# Side chains at the interface of a 70-residue minibinder

The target is a twin-arginine translocation signal domain-containing protein from Caballeronia.

Target sequence: MRHARREFLAGASLAAAGAWALPPASMPGDVDSDHDRSRLTVVVDESLADSRAFALRARMQGARIVPSRNEIGMLWFERLLPAASRGDALAGLTSHADAFLLTRFALASGMRVTRRPLGAHALVAWRIERDA

Starting binder: MKLTKADKEYIREIKKKIKRFIRYVDSGEIKNLSPSIKELYDFFKAGKVDLSENFFGSPRKITNVLDDDD

Predicted structure:
Amino acid sequence: MRHARREFLAGASLAAAGAWALPPASMPGDVDSDHDRSRLTVVVDESLADSRAFALRARMQGARIVPSRNEIGMLWFERLLPAASRGDALAGLTSHADAFLLTRFALASGMRVTRRPLGAHALVAWRIERDA
Amino acid sequence: MKLTKADKEYIREIKKKIKRFIRYVDSGEIKNLSPSIKELYDFFKAGKVDLSENFFGSPRKITNVLDDDD
């Protein structure tokens, strides 16, 4: 039983990772048309297979996918902060270094950050959202 | 306290990304800095990086991130 949390985070479950990354409380049709302010934006590190799998799952759930291109600092200010300002939740499965910088930016911007490490220092699943 | 090989690689990657963020701010490529982000920028420039929350099962401050390792 002590493996239940790890299995949820360790990517045995693309479905489980996608489930906790979903935006709250949206009707499927409404999310597609008039309520784009409740969307999920997901960062993908295309060099990481697990990040690509996480992003693919999120895309199937309707998330907007943005590549990091090893430029996480620019990505935050050009894409992520604007998306969050419009009400998007942000999520991703990235390296520890990327997650660290995103966390510091998000906390400095008054946002809530949830992190789930996968393995020792390899990958971090994270979610950033406005006041929850 | 001894840093593992994985810790050193993690620290190196963080230092690289922090330096890049600083360069983007200094060049004007990153705009719209809130006061809180400016404080973060100042912390990064001063070498004040708190990594204690980044080591799962090993929550200690690593003070040699920007000063000691290359």

Every structure and binding effect described here is computed rather than measured.

## F55M

Does predicted binding survive F55M intact? Yes, intact. The binder's Phe55 sits in a loop with no steady target contact, and methionine only grazes the target's His96 and Pro117, so little seems to be at stake. The starting sequence remains the parent, the best design so far, on which each new one is built.

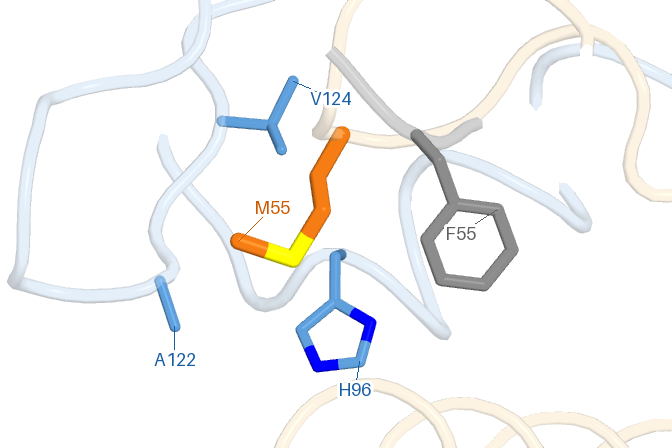
F55M near target His96, Ala122 and Val124, with the old binder overlaid on the new pose, the old side chain gray, the new one orange and target residues blue. Dashes in these pictures mark polar contacts in a single prediction; a bond that most other predictions lack is treated as absent in the text.

## L40Y

Would you expect L40Y to loosen the binder's hold? Yes, the predicted hold loosens greatly. In the binder's second helix, Leu40 rests against target Arg104 and Phe105. Tyrosine keeps Arg104 but trades Phe105 for Ala108, which the binder's Ile37 no longer reaches. A larger ring with a polar tip probably fits poorly where leucine sits, and the parent stays.

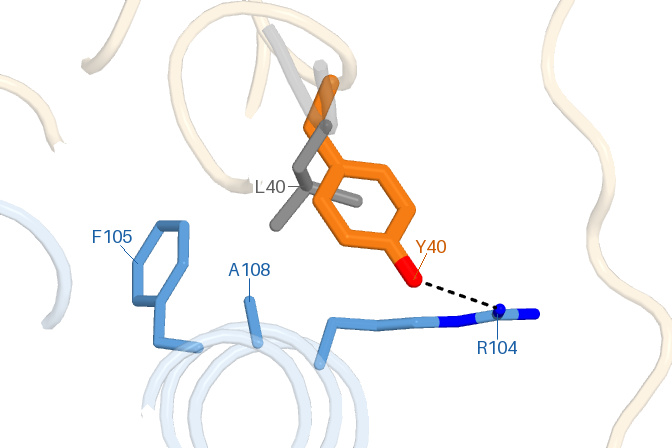
L40Y beside target Arg104, Phe105 and Ala108.

## I14W

How is predicted binding affected by I14W? Negatively, and by a lot. Tryptophan in the first helix meets target Ala97 and Phe100, as isoleucine does, but the pose shifts. The binder's Tyr24 loses target Glu71, hydrogen bond included, and its Glu29 leaves target Met74. The bulky ring seems to displace the helix at the expense of distant contacts, and it is not kept.

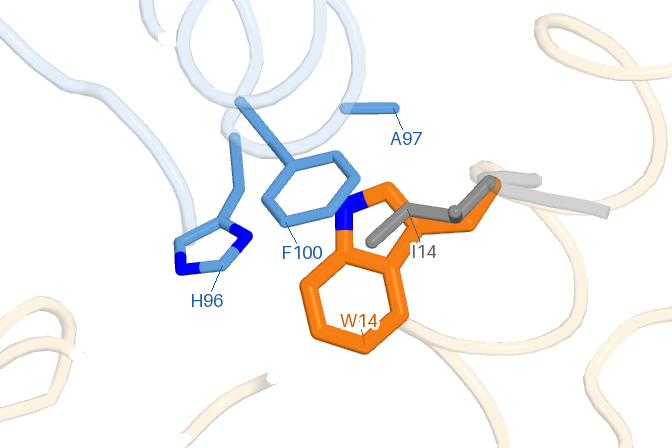
I14W beside target His96, Ala97 and Phe100.

## K17N

True or false: K17N strengthens binding. False; predicted binding is essentially unchanged. Lys17, in the binder's first helix, forms a hydrogen bond to target Asn70 and a salt bridge with Asp98 while lying along Ala97 and Leu101. Asparagine instead hydrogen-bonds to Asp98 and the Ala97 backbone, and binder Ile37 loses target Ala108. One polar arrangement apparently stands in for another. The parent keeps lysine.

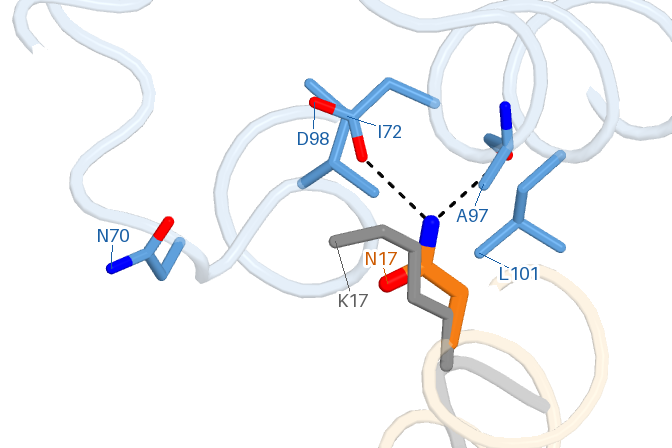
K17N among target Asn70, Ala97, Asp98 and Leu101.

## I30S and K31L

Where does the design with I30S and K31L stand relative to the parent? Behind it in predicted binding. In the loop between the binder's helices, Ile30 covers target Met74 and Phe77, whereas serine hardly reaches Phe77. Position 31 has no steady contact either way. Binder Tyr24 swaps target Glu71 for Gly73 and Phe77, and binder Glu29 loses Met74. Lost hydrophobic cover is a plausible cause, but the substitutions come together, and both are dropped.

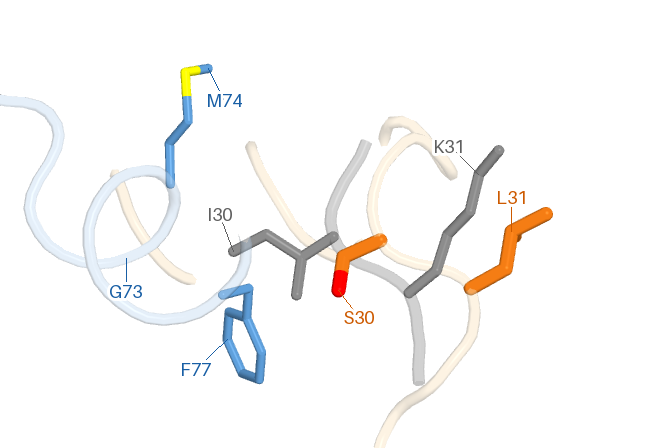
I30S and K31L near target Gly73, Met74 and Phe77.

## F21A and E53H

Is pairing F21A with E53H bad news for binding? Yes, the prediction is very bad news. In the parent, Phe21 of the first helix meets target Phe77 and Phe105, and loop residue Glu53 forms a salt bridge with target Arg115. The new design cannot be placed reliably on the target, so its contacts are unknown. Removing a ring from an aromatic cluster is a likely cost, though neither substitution is tested alone. Neither is kept.

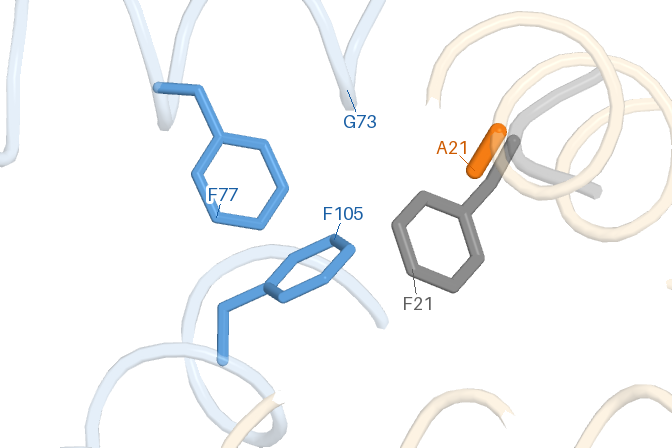
F21A beside target Gly73, Phe77 and Phe105.

## E53K and F55M

Does binding come through E53K and F55M intact? Yes, it is predicted to stay about the same. Lysine at binder position 53 gives up the salt bridge to target Arg115 and finds no steady partner, while Met55 in the same loop makes a backbone hydrogen bond to that arginine. Either the bridge matters little or the new bond offsets it. The parent stands.

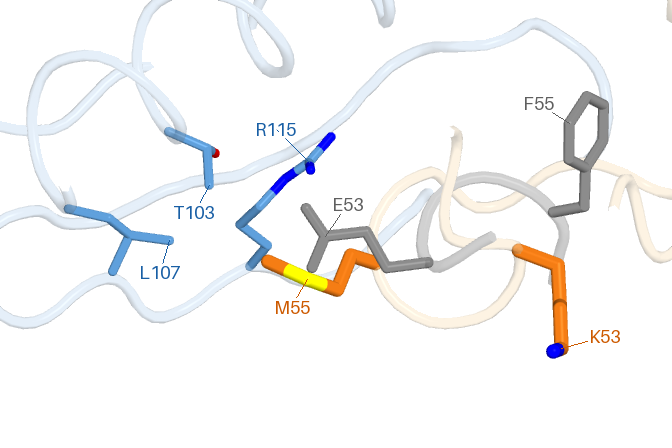
E53K and F55M near target Thr103, Leu107 and Arg115, with the old binder overlaid on the new pose.

## I30V

Would you expect I30V to loosen the hold? No, the modelled hold is essentially unchanged. Valine keeps target Phe77 but loses Met74, and binder Ile18 gains target Phe100. The binder's Tyr24 and Glu29 change contacts just as they do with I30S and K31L, so that rearrangement alone is unlikely to explain the earlier loss. Hydrophobic contact with Phe77 may matter more. Ile30 stays.

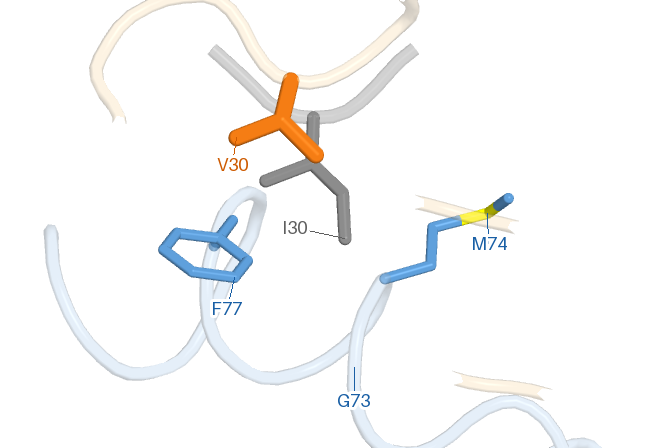
I30V beside target Gly73, Met74 and Phe77.

## I14V

How is binding affected by I14V? Positively, the prediction says. Valine retains target Ala97 and Phe100, while binder Tyr10 gains Phe100 and binder Leu33 loses target Phe77. Taken with the tryptophan result, this suggests a tight spot where a smaller hydrophobic side chain lets the first helix settle better. This design becomes the parent.

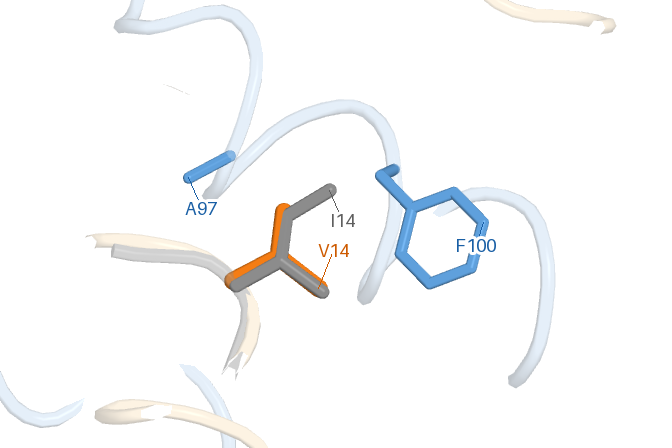
I14V beside target Ala97 and Phe100.

## F55Y

True or false: F55Y strengthens binding. False; computed binding hardly moves. Tyrosine reaches from the binder's loop to target His96, where phenylalanine makes no steady contact. An added contact need not bring a gain, and the parent keeps Phe55.

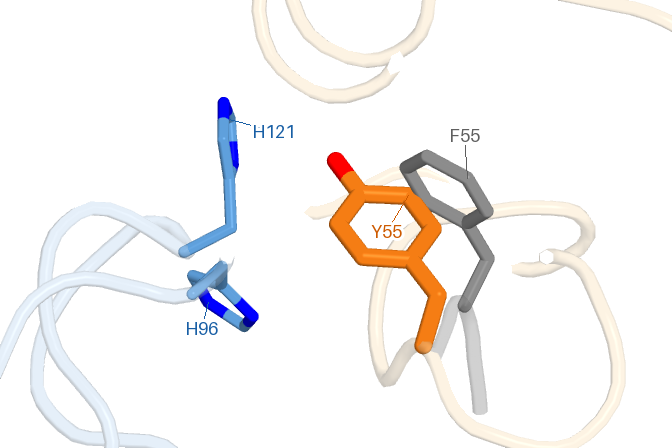
F55Y near target His96 and His121.

## N54F and F55Y

Where does combining N54F with F55Y put the design? Ahead of the parent in predicted binding. The binder's Asn54 only brushes target Arg115, but Phe54 nestles among Phe100, Thr103, Arg104, Leu107 and Arg115, with a backbone hydrogen bond to the last. Binder Tyr55 again meets target His96, and target Phe100 exchanges binder Tyr10 for Phe44.

Why would a ring suit a site flanked by arginines? Their hydrocarbon stems can line a hydrophobic patch. Since F55Y alone is neutral, Phe54 probably drives the gain, possibly with help from Tyr55. Both are carried forward.

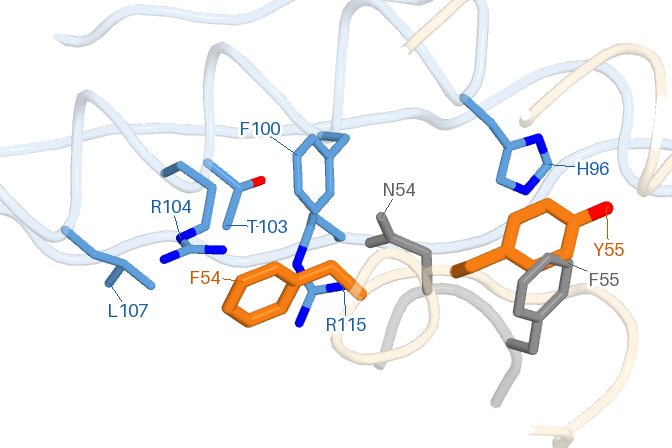
N54F and F55Y with target His96, Phe100, Thr103, Arg104, Leu107 and Arg115.

## Y55F and F56K

May I ask whether Y55F with F56K is bad news? Yes, for predicted binding it is. Binder position 55 loses target His96, and Lys56 keeps none of Phe56's contacts with target His96, Arg115, Pro117 and Val124. Binder Phe54 also leaves target Thr103 and Arg104, and binder Phe44 leaves target Phe100. The loop appears to lift partly away, though this pair cannot apportion the blame. Both are dropped.

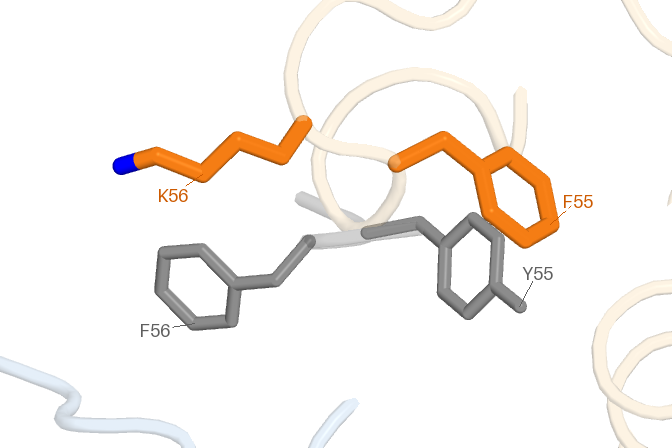
Y55F and F56K, with the old binder overlaid on the new pose and no target residue close enough to draw.

## E53K

Does binding survive E53K on its own? Yes, it is predicted to remain intact. In this parent Glu53 only skims target Arg104, and lysine only skims target Phe100. Binder Ser36 gains a hydrogen bond to the target's Ala108 backbone. With charge reversal tolerated again, this loop position looks peripheral. Glu53 stays.

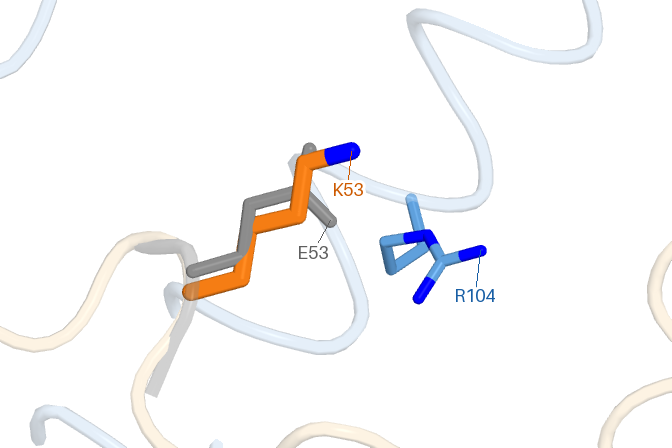
E53K near target Arg104.

## R60I

Would you expect R60I to loosen the hold? No, it is predicted to tighten it. Neither side chain at this loop position steadily touches the target. Elsewhere, binder Ser36 gains the hydrogen bond to target Ala108 and binder Phe56 reaches target His121, while the binder's Lys17, Ile37 and Val49 lose packing against target Asp98, Ala108 and Phe100, respectively. These contacts do not clearly explain the gain. This design becomes the parent.

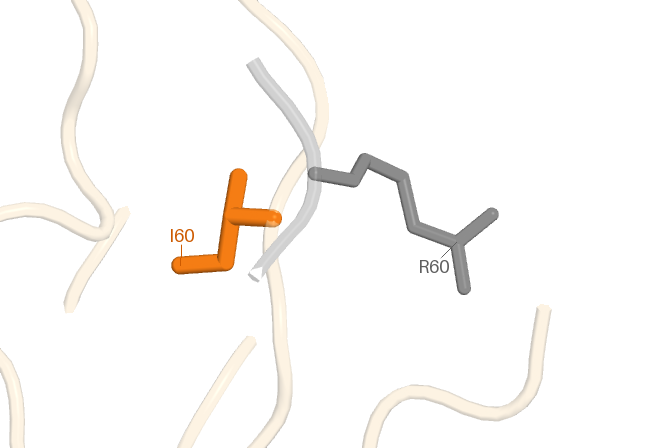
R60I, with no target residue close enough to draw.

## K17P

How does K17P affect predicted binding? Very negatively. Proline retains target Ala97 but loses lysine's links to Asn70, Asp98 and Leu101. Farther off, the binder's Tyr10 and Tyr55 lose target Ala97 and His96, respectively, and its Phe54 loses the hydrogen bond to target Arg115. Unlike the tolerated asparagine, proline offers no polar side chain and lacks the backbone NH a helix needs, so it probably distorts the first helix too. Lys17 stays.

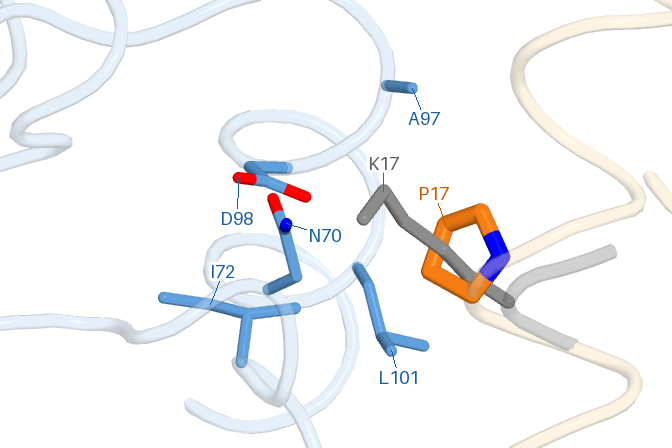
K17P among target Asn70, Ala97, Asp98 and Leu101.

## F54D

True or false: F54D strengthens binding. False; predicted binding gets weaker. Aspartate in the binder's loop forms salt bridges with target Arg104 and Arg115, but gives up Phe100, Thr103, Leu107 and the backbone hydrogen bond. Pairing charges apparently repays less here than burying a ring, and the parent keeps Phe54.

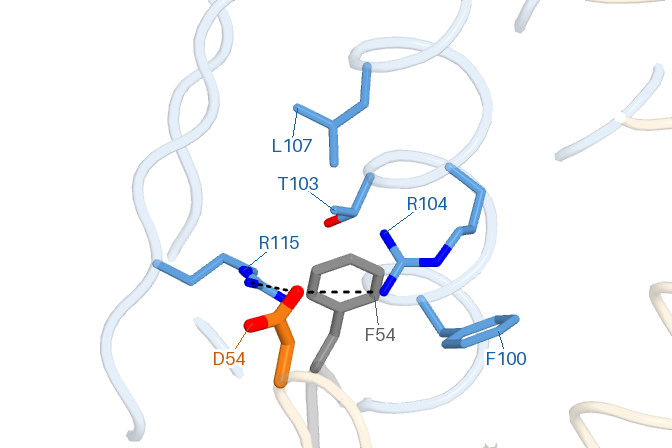
F54D among target Phe100, Thr103, Arg104, Leu107 and Arg115.

## Y55A

Can you tell me where Y55A stands against the parent? Behind it in modelled binding. Alanine loses target His96, and its loop neighbours suffer too: Phe54 loses its hydrogen bond to target Arg115, and Phe56 leaves target Arg115 and Arg116. A new salt bridge from binder Glu53 to Arg115 does not make up the difference. Tyrosine may help position the adjacent rings, and it stays.

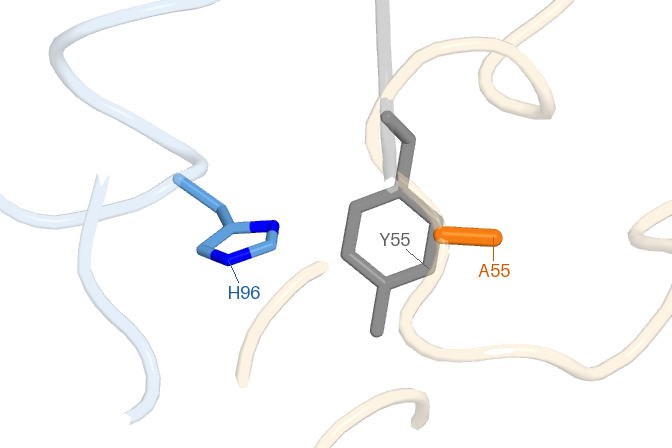
Y55A near target His96.

## Y55T

Is Y55T bad news for binding? Yes, the predicted loss is large. Threonine also misses target His96, while binder Phe54 leaves target Thr103 and Arg104 and binder Phe44 leaves target Phe100. Binder Val49 gains Phe100 and binder Glu53 pairs with target Arg115, without rescuing the design. Threonine's branching near the backbone may disturb this loop more than alanine does. The parent is unchanged.

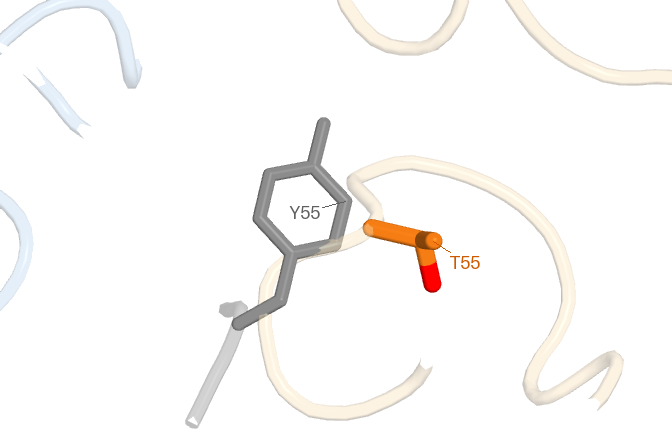
Y55T, with the old binder overlaid on the new pose and no target residue close enough to draw.

## F56K

Does binding survive F56K intact? No, it is predicted to weaken. The binder's Phe56 lies among target His96, Arg115, Arg116, Pro117, His121 and Val124, and lysine holds none of them, although binder Val49 gains target Phe100. A flexible, positive side chain probably makes a poor replacement for a ring in a partly hydrophobic site bordered by arginines. Phe56 stays.

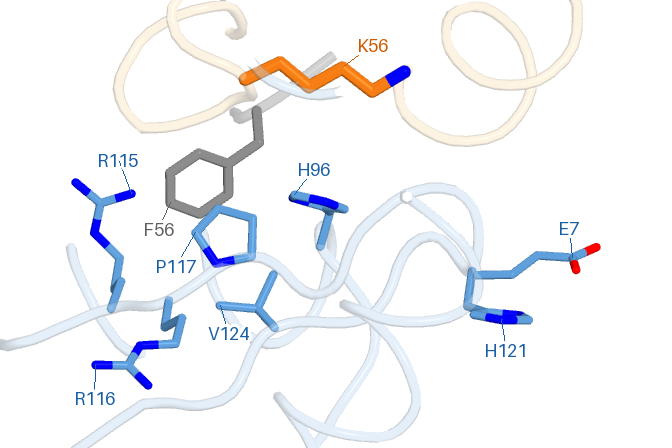
F56K with target His96, Arg115, Arg116, Pro117, His121 and Val124.

## The resulting design

Which design ranks highest overall? The one carrying I14V, N54F, F55Y and R60I, which is predicted to bind far better than the start and has a confidently modelled interface.

Final binder: MKLTKADKEYIREVKKKIKRFIRYVDSGEIKNLSPSIKELYDFFKAGKVDLSEFYFGSPIKITNVLDDDD

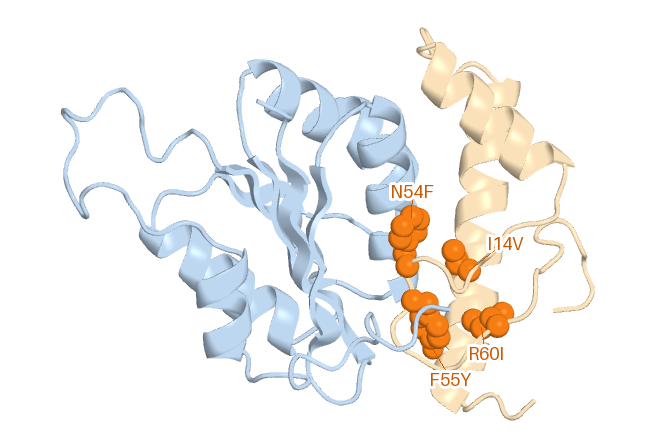
The whole final complex, with the target pale blue, the binder pale orange and side chains that differ from the start as orange spheres.

So what does this target want from a binder? Along the binder's helices and their connecting loop, the predictions favor well-fitted hydrophobic side chains: valine at 14 against target Ala97 and Phe100, leucine at 40 against Arg104 and Phe105, and probably phenylalanine at 21 and isoleucine or valine at 30 against Phe77. At binder position 17 they favor a polar partner for target Asp98, either lysine or asparagine.

After the second helix, they favor a run of rings: binder Phe54 in the patch around target Phe100 and Arg115, Tyr55 against target His96, and Phe56 by target Pro117 and Val124. Binder position 53 tolerates either charge, and isoleucine is preferred to arginine at 60 for unclear reasons. The predictions argue against extra bulk at 14 or 40, proline at 17, small side chains at 55, and trading the ring at 54 or 56 for a charge, even where salt bridges are on offer.